# Designing a minibinder against an HK97 gp10 family phage protein

A lone histidine, next to a tyrosine in a helix, is the most distinctive residue at this site on an HK97 gp10 family phage protein from Eubacteriales. Nearby lie an exposed strand and several helices rich in hydrophobic side chains. All structures and outcomes here are model predictions, untested at the bench.

Target sequence, possibly a single domain: MGIEFELEGTGELETSLKKAMKQYPASAERVLKKEARRVAKDLKQRVRTEAKGHHYVSEGETHKPLANSFRPGKVIRSGSKMTAAVTSNAPHYHLYEEGHGMFTHSGRYVGDVKGRKTVARYMSQRSEKADEIGEQVLNEILKEVGLD

Starting minibinder, 69 residues: MKLSKEEKEELRKKAQKLFDEYLKGEDEKFTSYSFDEDSDGNIVIRIELNEDYMPPAILVAYFRKYLNR

Backbone model:
Amino acid sequence: MGIEFELEGTGELETSLKKAMKQYPASAERVLKKEARRVAKDLKQRVRTEAKGHHYVSEGETHKPLANSFRPGKVIRSGSKMTAAVTSNAPHYHLYEEGHGMFTHSGRYVGDVKGRKTVARYMSQRSEKADEIGEQVLNEILKEVGLD
Amino acid sequence: MKLSKEEKEELRKKAQKLFDEYLKGEDEKFTSYSFDEDSDGNIVIRIELNEDYMPPAILVAYFRKYLNR
Repeated sequence: MGIEFELEGTGELETSLKKAMKQYPASAERVLKKEARRVAKDLKQRVRTEAKGHHYVSEGETHKPLANSFRPGKVIRSGSKMTAAVTSNAPHYHLYEEGHGMFTHSGRYVGDVKGRKTVARYMSQRSEKADEIGEQVLNEILKEVGLD
Repeated sequence: MKLSKEEKEELRKKAQKLFDEYLKGEDEKFTSYSFDEDSDGNIVIRIELNEDYMPPAILVAYFRKYLNR
């Protein structure tokens, strides 16, 4: 924590600062869960448009649209990092994303299918707004400790 | 806490500027997005907060109290 360099020495403010530090895990988890759900929803909508007609088979199920494969996961805290995951449970989703070679059943190469890079483009766009998520965590903490 | 709406926004701007100056030159960001492929070929998207850069909330709280004295 590098915030004490010029602010130490004030008792009531130090108490408020400790309260804010204590609040961080709950506020951060709440914001990350919301963002993971948003990412899964956004990717479903983009893949529905861009991969129209693409399907996958989950265990014991009939074919499902590839767009329906995104799942928000749990928030995990490890060391100094807190992470929310969104996964695609469609086998071979990477082939749609990155492209792949085409081969005959005899193994002869006949061309490539170009990858769509839907997740990569979305994540690039979302990363440009990463400061907004950090600001949401900040605002949540300030509200919870009465400094908003 | 008797800050007006305008004074709260001014404090937030000052705190953000000080955070930016304090953290200038760091290689990691507070929030990052990435994705990769797991061992089963599934796409995994990660949204990550790095607690080493968590001071924005704490610094804003500290400056608000300090400036209200």

The binder has two helices and two strands, and its second strand pairs with the target's exposed one. Each step tests a binder mutation against the baseline, meaning the best design so far.

## Step 1: Ile43→Val

Binder Ile43, in the second strand, makes backbone hydrogen bonds with target Ser88 and rests against Tyr93. With valine, predicted binding stays level, and the baseline stands. Val43 keeps the same contacts, so isoleucine's extra carbon seems dispensable.

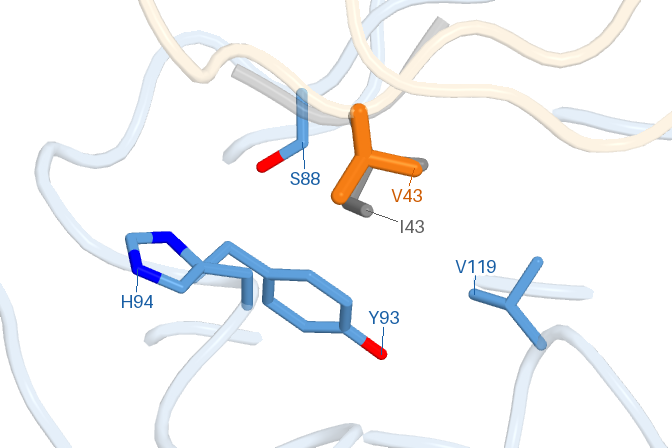
Ile43→Val near target Ser88, Tyr93 and His94, with the old side chain gray, the new one orange and target residues blue. These views use one predicted model apiece and draw its polar contacts as dashes; the text goes by what most predictions agree on, which may be fewer bonds.

## Step 2: Ala61→Ile

Ala61, in the binder's second helix, only grazes target Leu142. The isoleucine variant is probably a far weaker binder and is discarded. It has no reliable pose to inspect, but a bulky, branched side chain may not fit where a methyl group did.

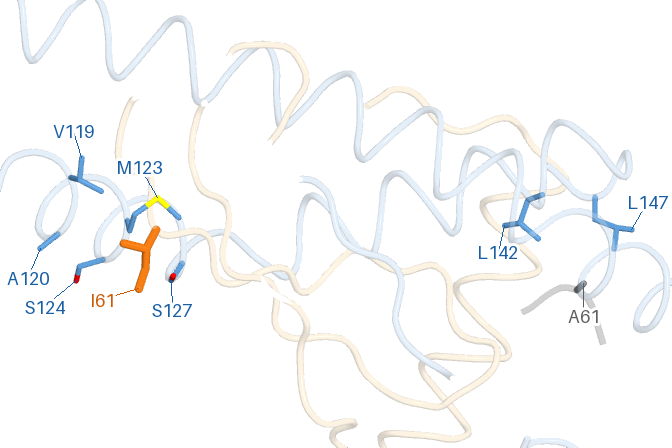
Ala61→Ile laid onto the earlier pose, with target residues including Met123, Leu142 and Leu147.

## Step 3: Arg64→Asn

Arg64, also in the binder's second helix, has no consistent target contact. The interface with asparagine is likely about as good as the baseline's, so arginine stays. Asn64 finds no partner either, which suggests the position matters little in this pose.

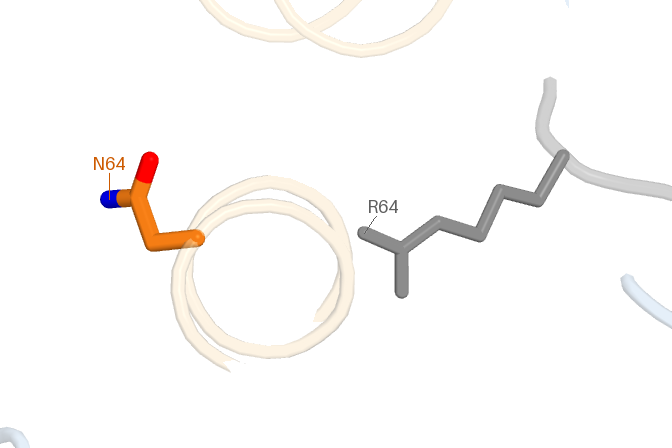
Arg64→Asn, with the old binder laid onto the new pose and no target residue close enough to draw.

## Step 4: Arg69→Lys

Arg69 ends the binder chain and has no stable hold on the target. Given lysine, expected binding is about unchanged, and the mutation is left behind. The pose shifts and Lys69 brushes target Asp148, but trading one positive charge for another at a loose end apparently achieves little.

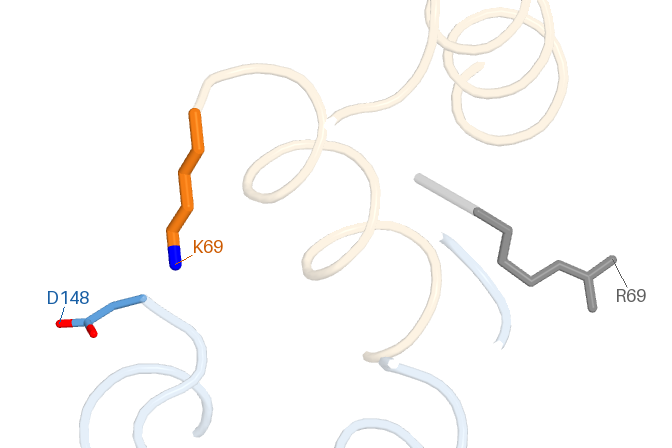
Arg69→Lys beside target Asp148, with the old binder laid onto the new pose.

## Step 5: Ile58→Val

Binder Ile58, in the second helix, lies against target Leu17 and Ala20. The valine variant is probably an equally good binder, so the baseline holds. Val58 keeps Leu17 and exchanges Ala20 for Leu138, plausibly replacing one hydrophobic contact with a comparable one.

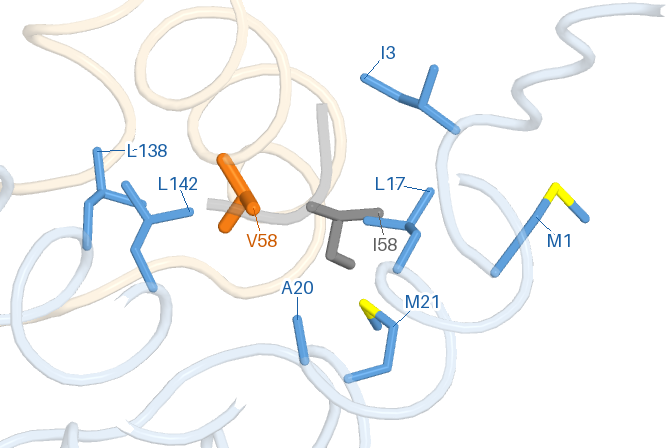
Ile58→Val among target residues including Leu17, Ala20 and Leu138.

## Step 6: Lys65→Ser

Lys65, late in the binder's second helix, makes only glancing contact with target Leu147. The interface with serine is likely better, and this becomes the baseline.

Ser65 itself just skims Leu147 and Asp148. Elsewhere, binder Tyr33, Pro55 and Leu59 gain contacts with target Ile133, Met21 and Phe5, respectively. Removing a long side chain may let the binder settle, though the local contacts don't explain the gain.

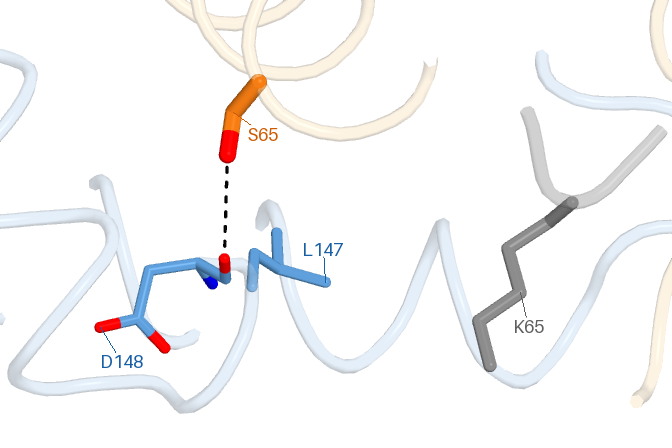
Lys65→Ser near target Leu147 and Asp148, with the old binder laid onto the new pose.

## Step 7: Glu48→Ser

Binder Glu48, in the second strand, leans on target Lys81 and hydrogen bonds to Thr83. With serine, modelled binding holds steady, and glutamate is retained. Ser48 loses Lys81 but preserves the Thr83 bond, so a small polar group appears sufficient.

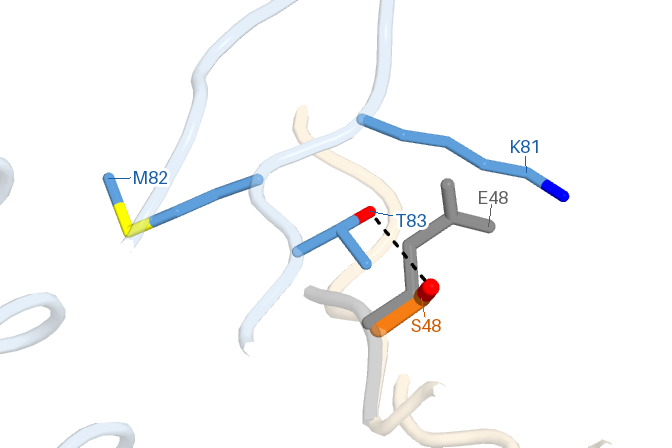
Glu48→Ser opposite target Lys81, Met82 and Thr83.

## Step 8: Ile43→Thr

Binder Ile43 still pairs with target Ser88 and touches Tyr93. The threonine variant probably binds about as well, leaving the baseline in place. Thr43 maintains those interactions. Isoleucine, valine and threonine all branch at the beta carbon and suit strands, so shape may count for more here than hydrophobicity.

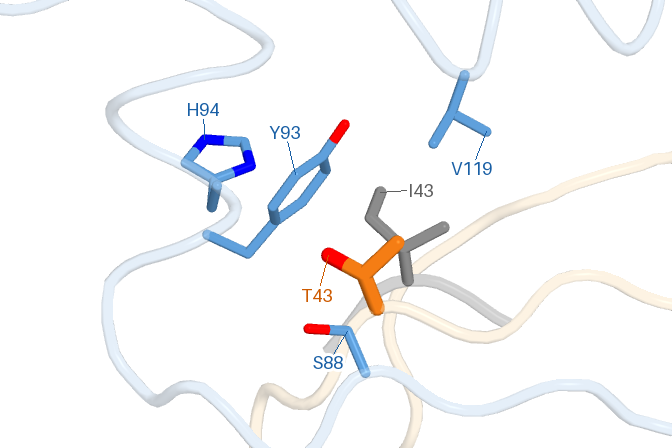
Ile43→Thr near target Ser88, Tyr93 and His94.

## Step 9: Asn50→Val

Asn50 closes the binder's second strand and sits against target Lys81. The interface with valine is likely worse, so asparagine stays. No dependable pose emerges. Possibly the end of the strand needs asparagine's polar amide or its tolerance of turn geometry.

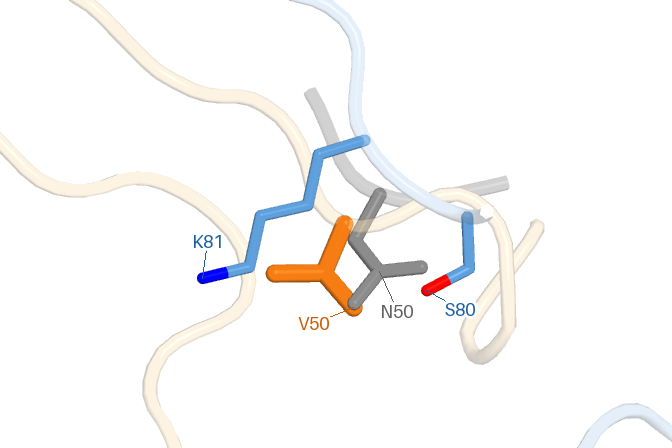
Asn50→Val beside target Ser80 and Lys81.

## Step 10: Leu49→Gln

Binder Leu49 pairs its backbone with target Met82 and nestles among Tyr24, Ala28, Leu32 and Val137. Given glutamine, predicted binding drops sharply, and the mutation is rejected. The model cannot place this variant with confidence. A reasonable guess is that the largely hydrophobic pocket offers an amide too few hydrogen bond partners.

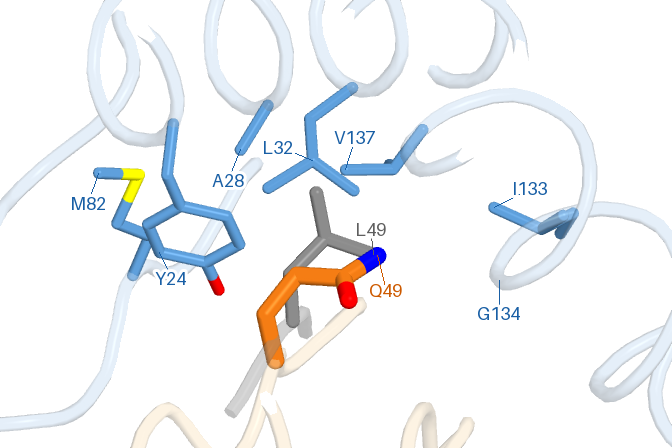
Leu49→Gln with target residues including Tyr24, Ala28, Leu32, Met82 and Val137.

## Step 11: Arg46→Gln

Arg46, midway along the binder's second strand, lies against target Thr83. The glutamine variant is probably the weaker binder and is set aside. Gln46 still touches Thr83, but binder Tyr22, Phe30 and Leu59 lose contacts with target Ile3, Leu138 and Phe5, respectively. Arginine's length or charge may help indirectly, since the local contact reveals no cause.

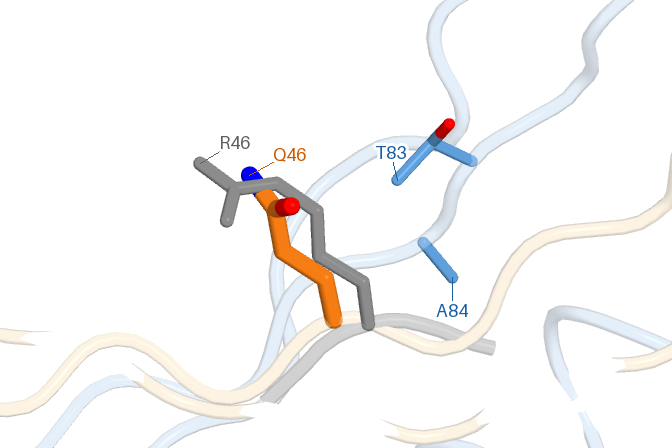
Arg46→Gln opposite target Thr83 and Ala84.

## Step 12: Glu51→Leu

Glu51, in the loop after the binder's second strand, forms a salt bridge with target Arg77, touches Tyr24 and Ser80, and bonds to Ser80 through the backbone. The interface with leucine is likely on a par with the baseline's, so glutamate remains.

In a shifted pose, Leu51 keeps the Ser80 bond, contacts all the same partners and adds a backbone hydrogen bond to Tyr24. These may offset the lost salt bridge.

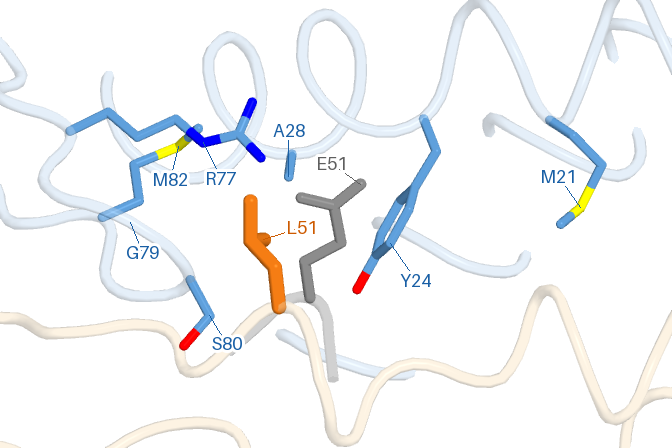
Glu51→Leu among target residues including Tyr24, Arg77 and Ser80.

## Step 13: Asp52→Pro

Binder Asp52, just before the second helix, hydrogen bonds to target Ser80. With proline, predicted binding rises substantially, and the mutation joins Ser65 in the baseline.

The pose shifts. Pro52 rests on target Lys81 and Met82, and its backbone accepts a hydrogen bond from Tyr24. Binder Leu3 reaches target Leu13, while Lys8 and Leu11 meet Leu147, although some earlier contacts with target Ile3 and Leu138 disappear. Proline's ring restricts the backbone and may hold the loop in a shape that seats both helices better.

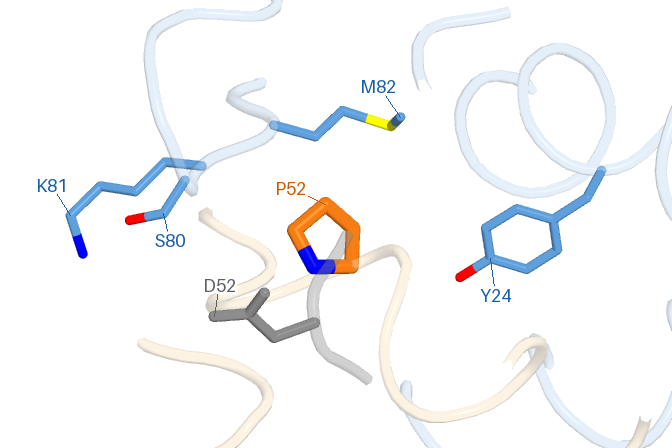
Asp52→Pro near target Tyr24, Ser80, Lys81 and Met82, with the old binder laid onto the new pose.

## Step 14: Pro52→Glu

Binder Pro52 now engages target Tyr24, Lys81 and Met82. The glutamate variant is probably much weaker, so proline stays. The pose moves again, Glu52 touches only Ser80, and the contacts that binder Leu3, Lys8 and Leu11 had gained vanish. Both acidic residues fare far worse than proline, consistent with a benefit from its rigid, nonpolar ring.

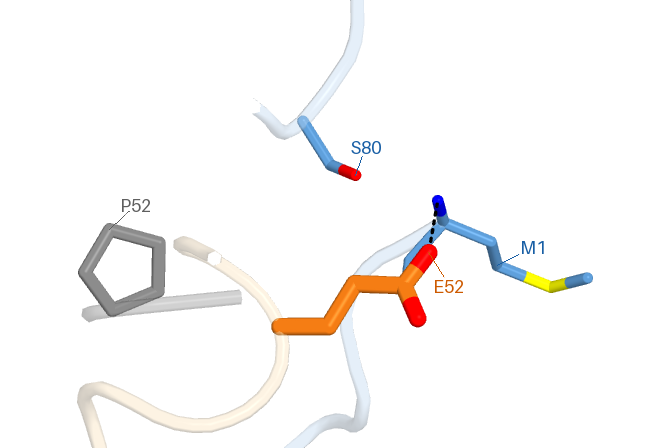
Pro52→Glu near target Met1 and Ser80, with the old binder laid onto the new pose.

## Step 15: Phe35→Asn

Phe35, in the binder's first strand, covers target Val119, Ala120 and Met123. The interface with asparagine is likely about equal, and the baseline is unchanged. Asn35 retains only Val119, while binder Phe63 picks up target Val145. Despite appearances, the aromatic ring may contribute little.

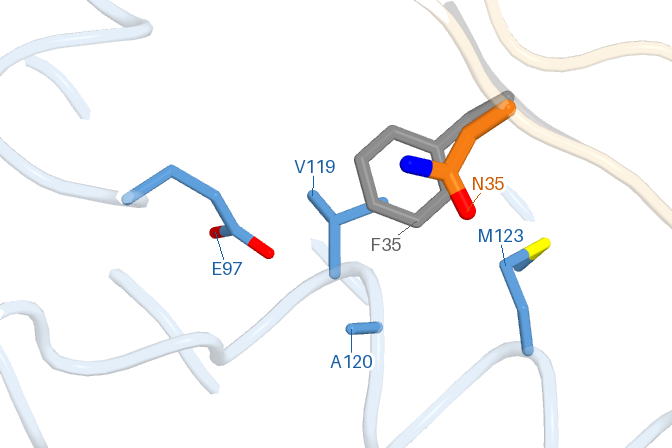
Phe35→Asn facing target Glu97, Val119, Ala120 and Met123.

## Step 16: Leu49→Phe

In the current pose, binder Leu49 contacts target Leu32 and Met82 and pairs with the Met82 backbone. Given phenylalanine, expected binding falls steeply, so leucine is kept.

Phe49 holds those contacts and adds Ala28, Ile133 and Val137, yet binder Gln16 loses its hydrogen bond to target Glu135, and Leu3 leaves target Leu13. The ring may wedge the partners apart. Together with the glutamine result, this suggests a pocket selective for both size and hydrophobicity.

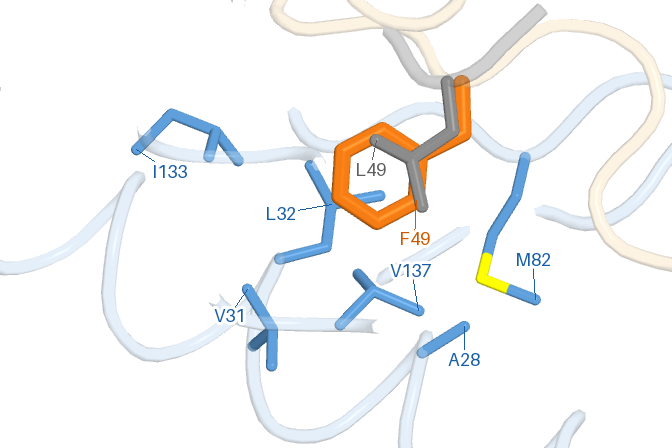
Leu49→Phe among target residues including Ala28, Leu32, Met82, Ile133 and Val137.

## Step 17: Leu23→Met

Leu23, in the binder's first helix, has no persistent target contact. The methionine variant is probably the stronger binder and becomes the baseline. Met23 doesn't engage the target either, and binder Leu3 and Leu67 lose contacts. The interface offers no explanation, though packing within the binder might be involved.

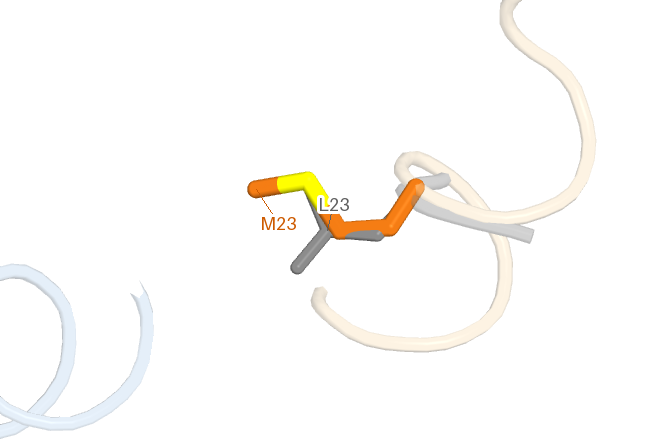
Leu23→Met, with no target residue close enough to draw.

## Step 18: Met54→Phe

Met54, early in the binder's second helix, touched target Tyr24 in the starting design but now has no regular partner. The interface with phenylalanine is likely far worse, so methionine stays. Phe54 gains no target contact, and binder Pro52 loses target Lys81. The larger ring may disturb the neighboring loop from within the binder.

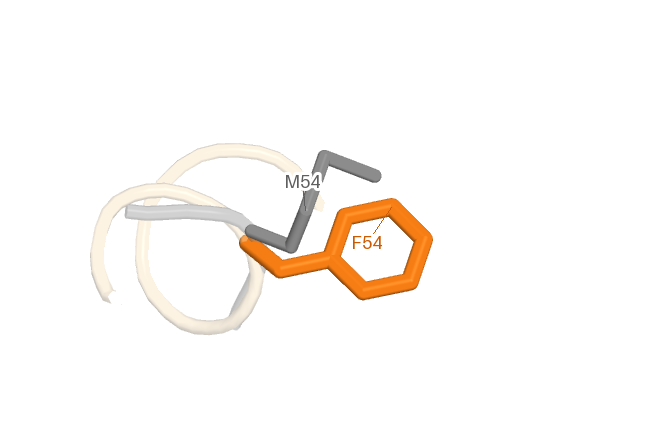
Met54→Phe, with no target residue near enough to show.

## Step 19: Ala15→Val

Ala15, in the binder's first helix, lightly touches target Leu138 and Leu142. With valine, predicted binding drops markedly, and alanine is retained. Val15 grazes only Leu138, and binder Pro52 again loses target Lys81. Valine is bulkier and less suited to helices, and either property could unsettle the fit.

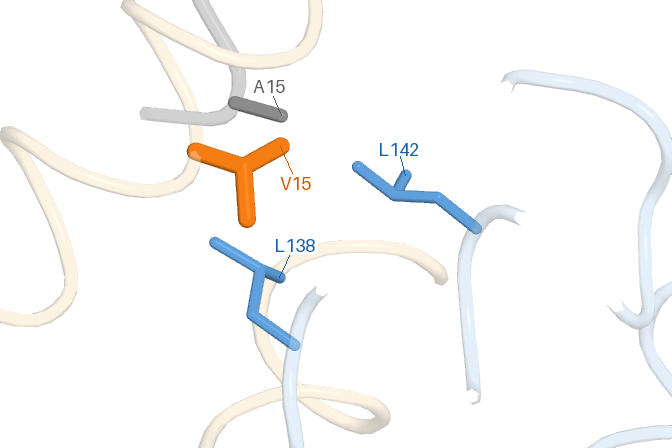
Ala15→Val beside target Leu138 and Leu142.

## The resulting design

The best design carries Lys65→Ser, Asp52→Pro and Leu23→Met. It is predicted to bind far better than the start, with a confidently modelled interface.

Final sequence: MKLSKEEKEELRKKAQKLFDEYMKGEDEKFTSYSFDEDSDGNIVIRIELNEPYMPPAILVAYFRSYLNR

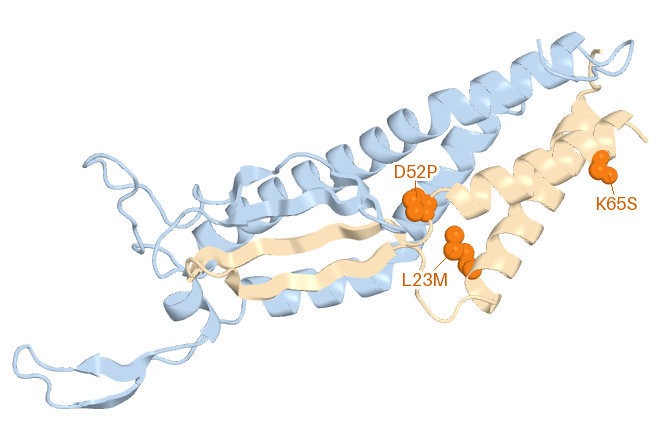
The whole final complex, with the target pale blue, the binder pale orange and side chains that differ from the start as orange spheres.

## What this target wants

The predictions favor a binder built around strand pairing, with binder residues 43, 45, 47 and 49 bonding to the backbones of target Ser88, Val86, Ala84 and Met82. Position 49 does best with leucine, a medium-sized hydrophobic side chain, while 43 accepts any of the beta-branched residues. Arginine is preferred over glutamine at 46, asparagine over valine at 50, and rigid proline strongly over acidic residues at 52.

Around that strand, the model places mostly hydrophobic and aromatic side chains on the target's helices. Binder Ile45 meets target Val119 and Met123, Ile47 meets Leu32 and Val39, and Tyr33 lies along Met123 to Ala130 while hydrogen bonding to Glu35. Binder Phe19 covers target Leu138, and Tyr53, Pro56, Val60 and Phe63 line the surface around target Leu17, Met21 and Tyr24. These positions were not varied, so their importance is inferred from structure alone.

The predictions also favor serine at binder position 65 and methionine at 23, for unclear reasons. Positions 35, 48 and 51 tolerated quite different side chains in the poses where they were tested. They argue against a polar residue at 49 and against extra bulk at 15, 49, 54 or 61, even when the larger side chain touches more of the target.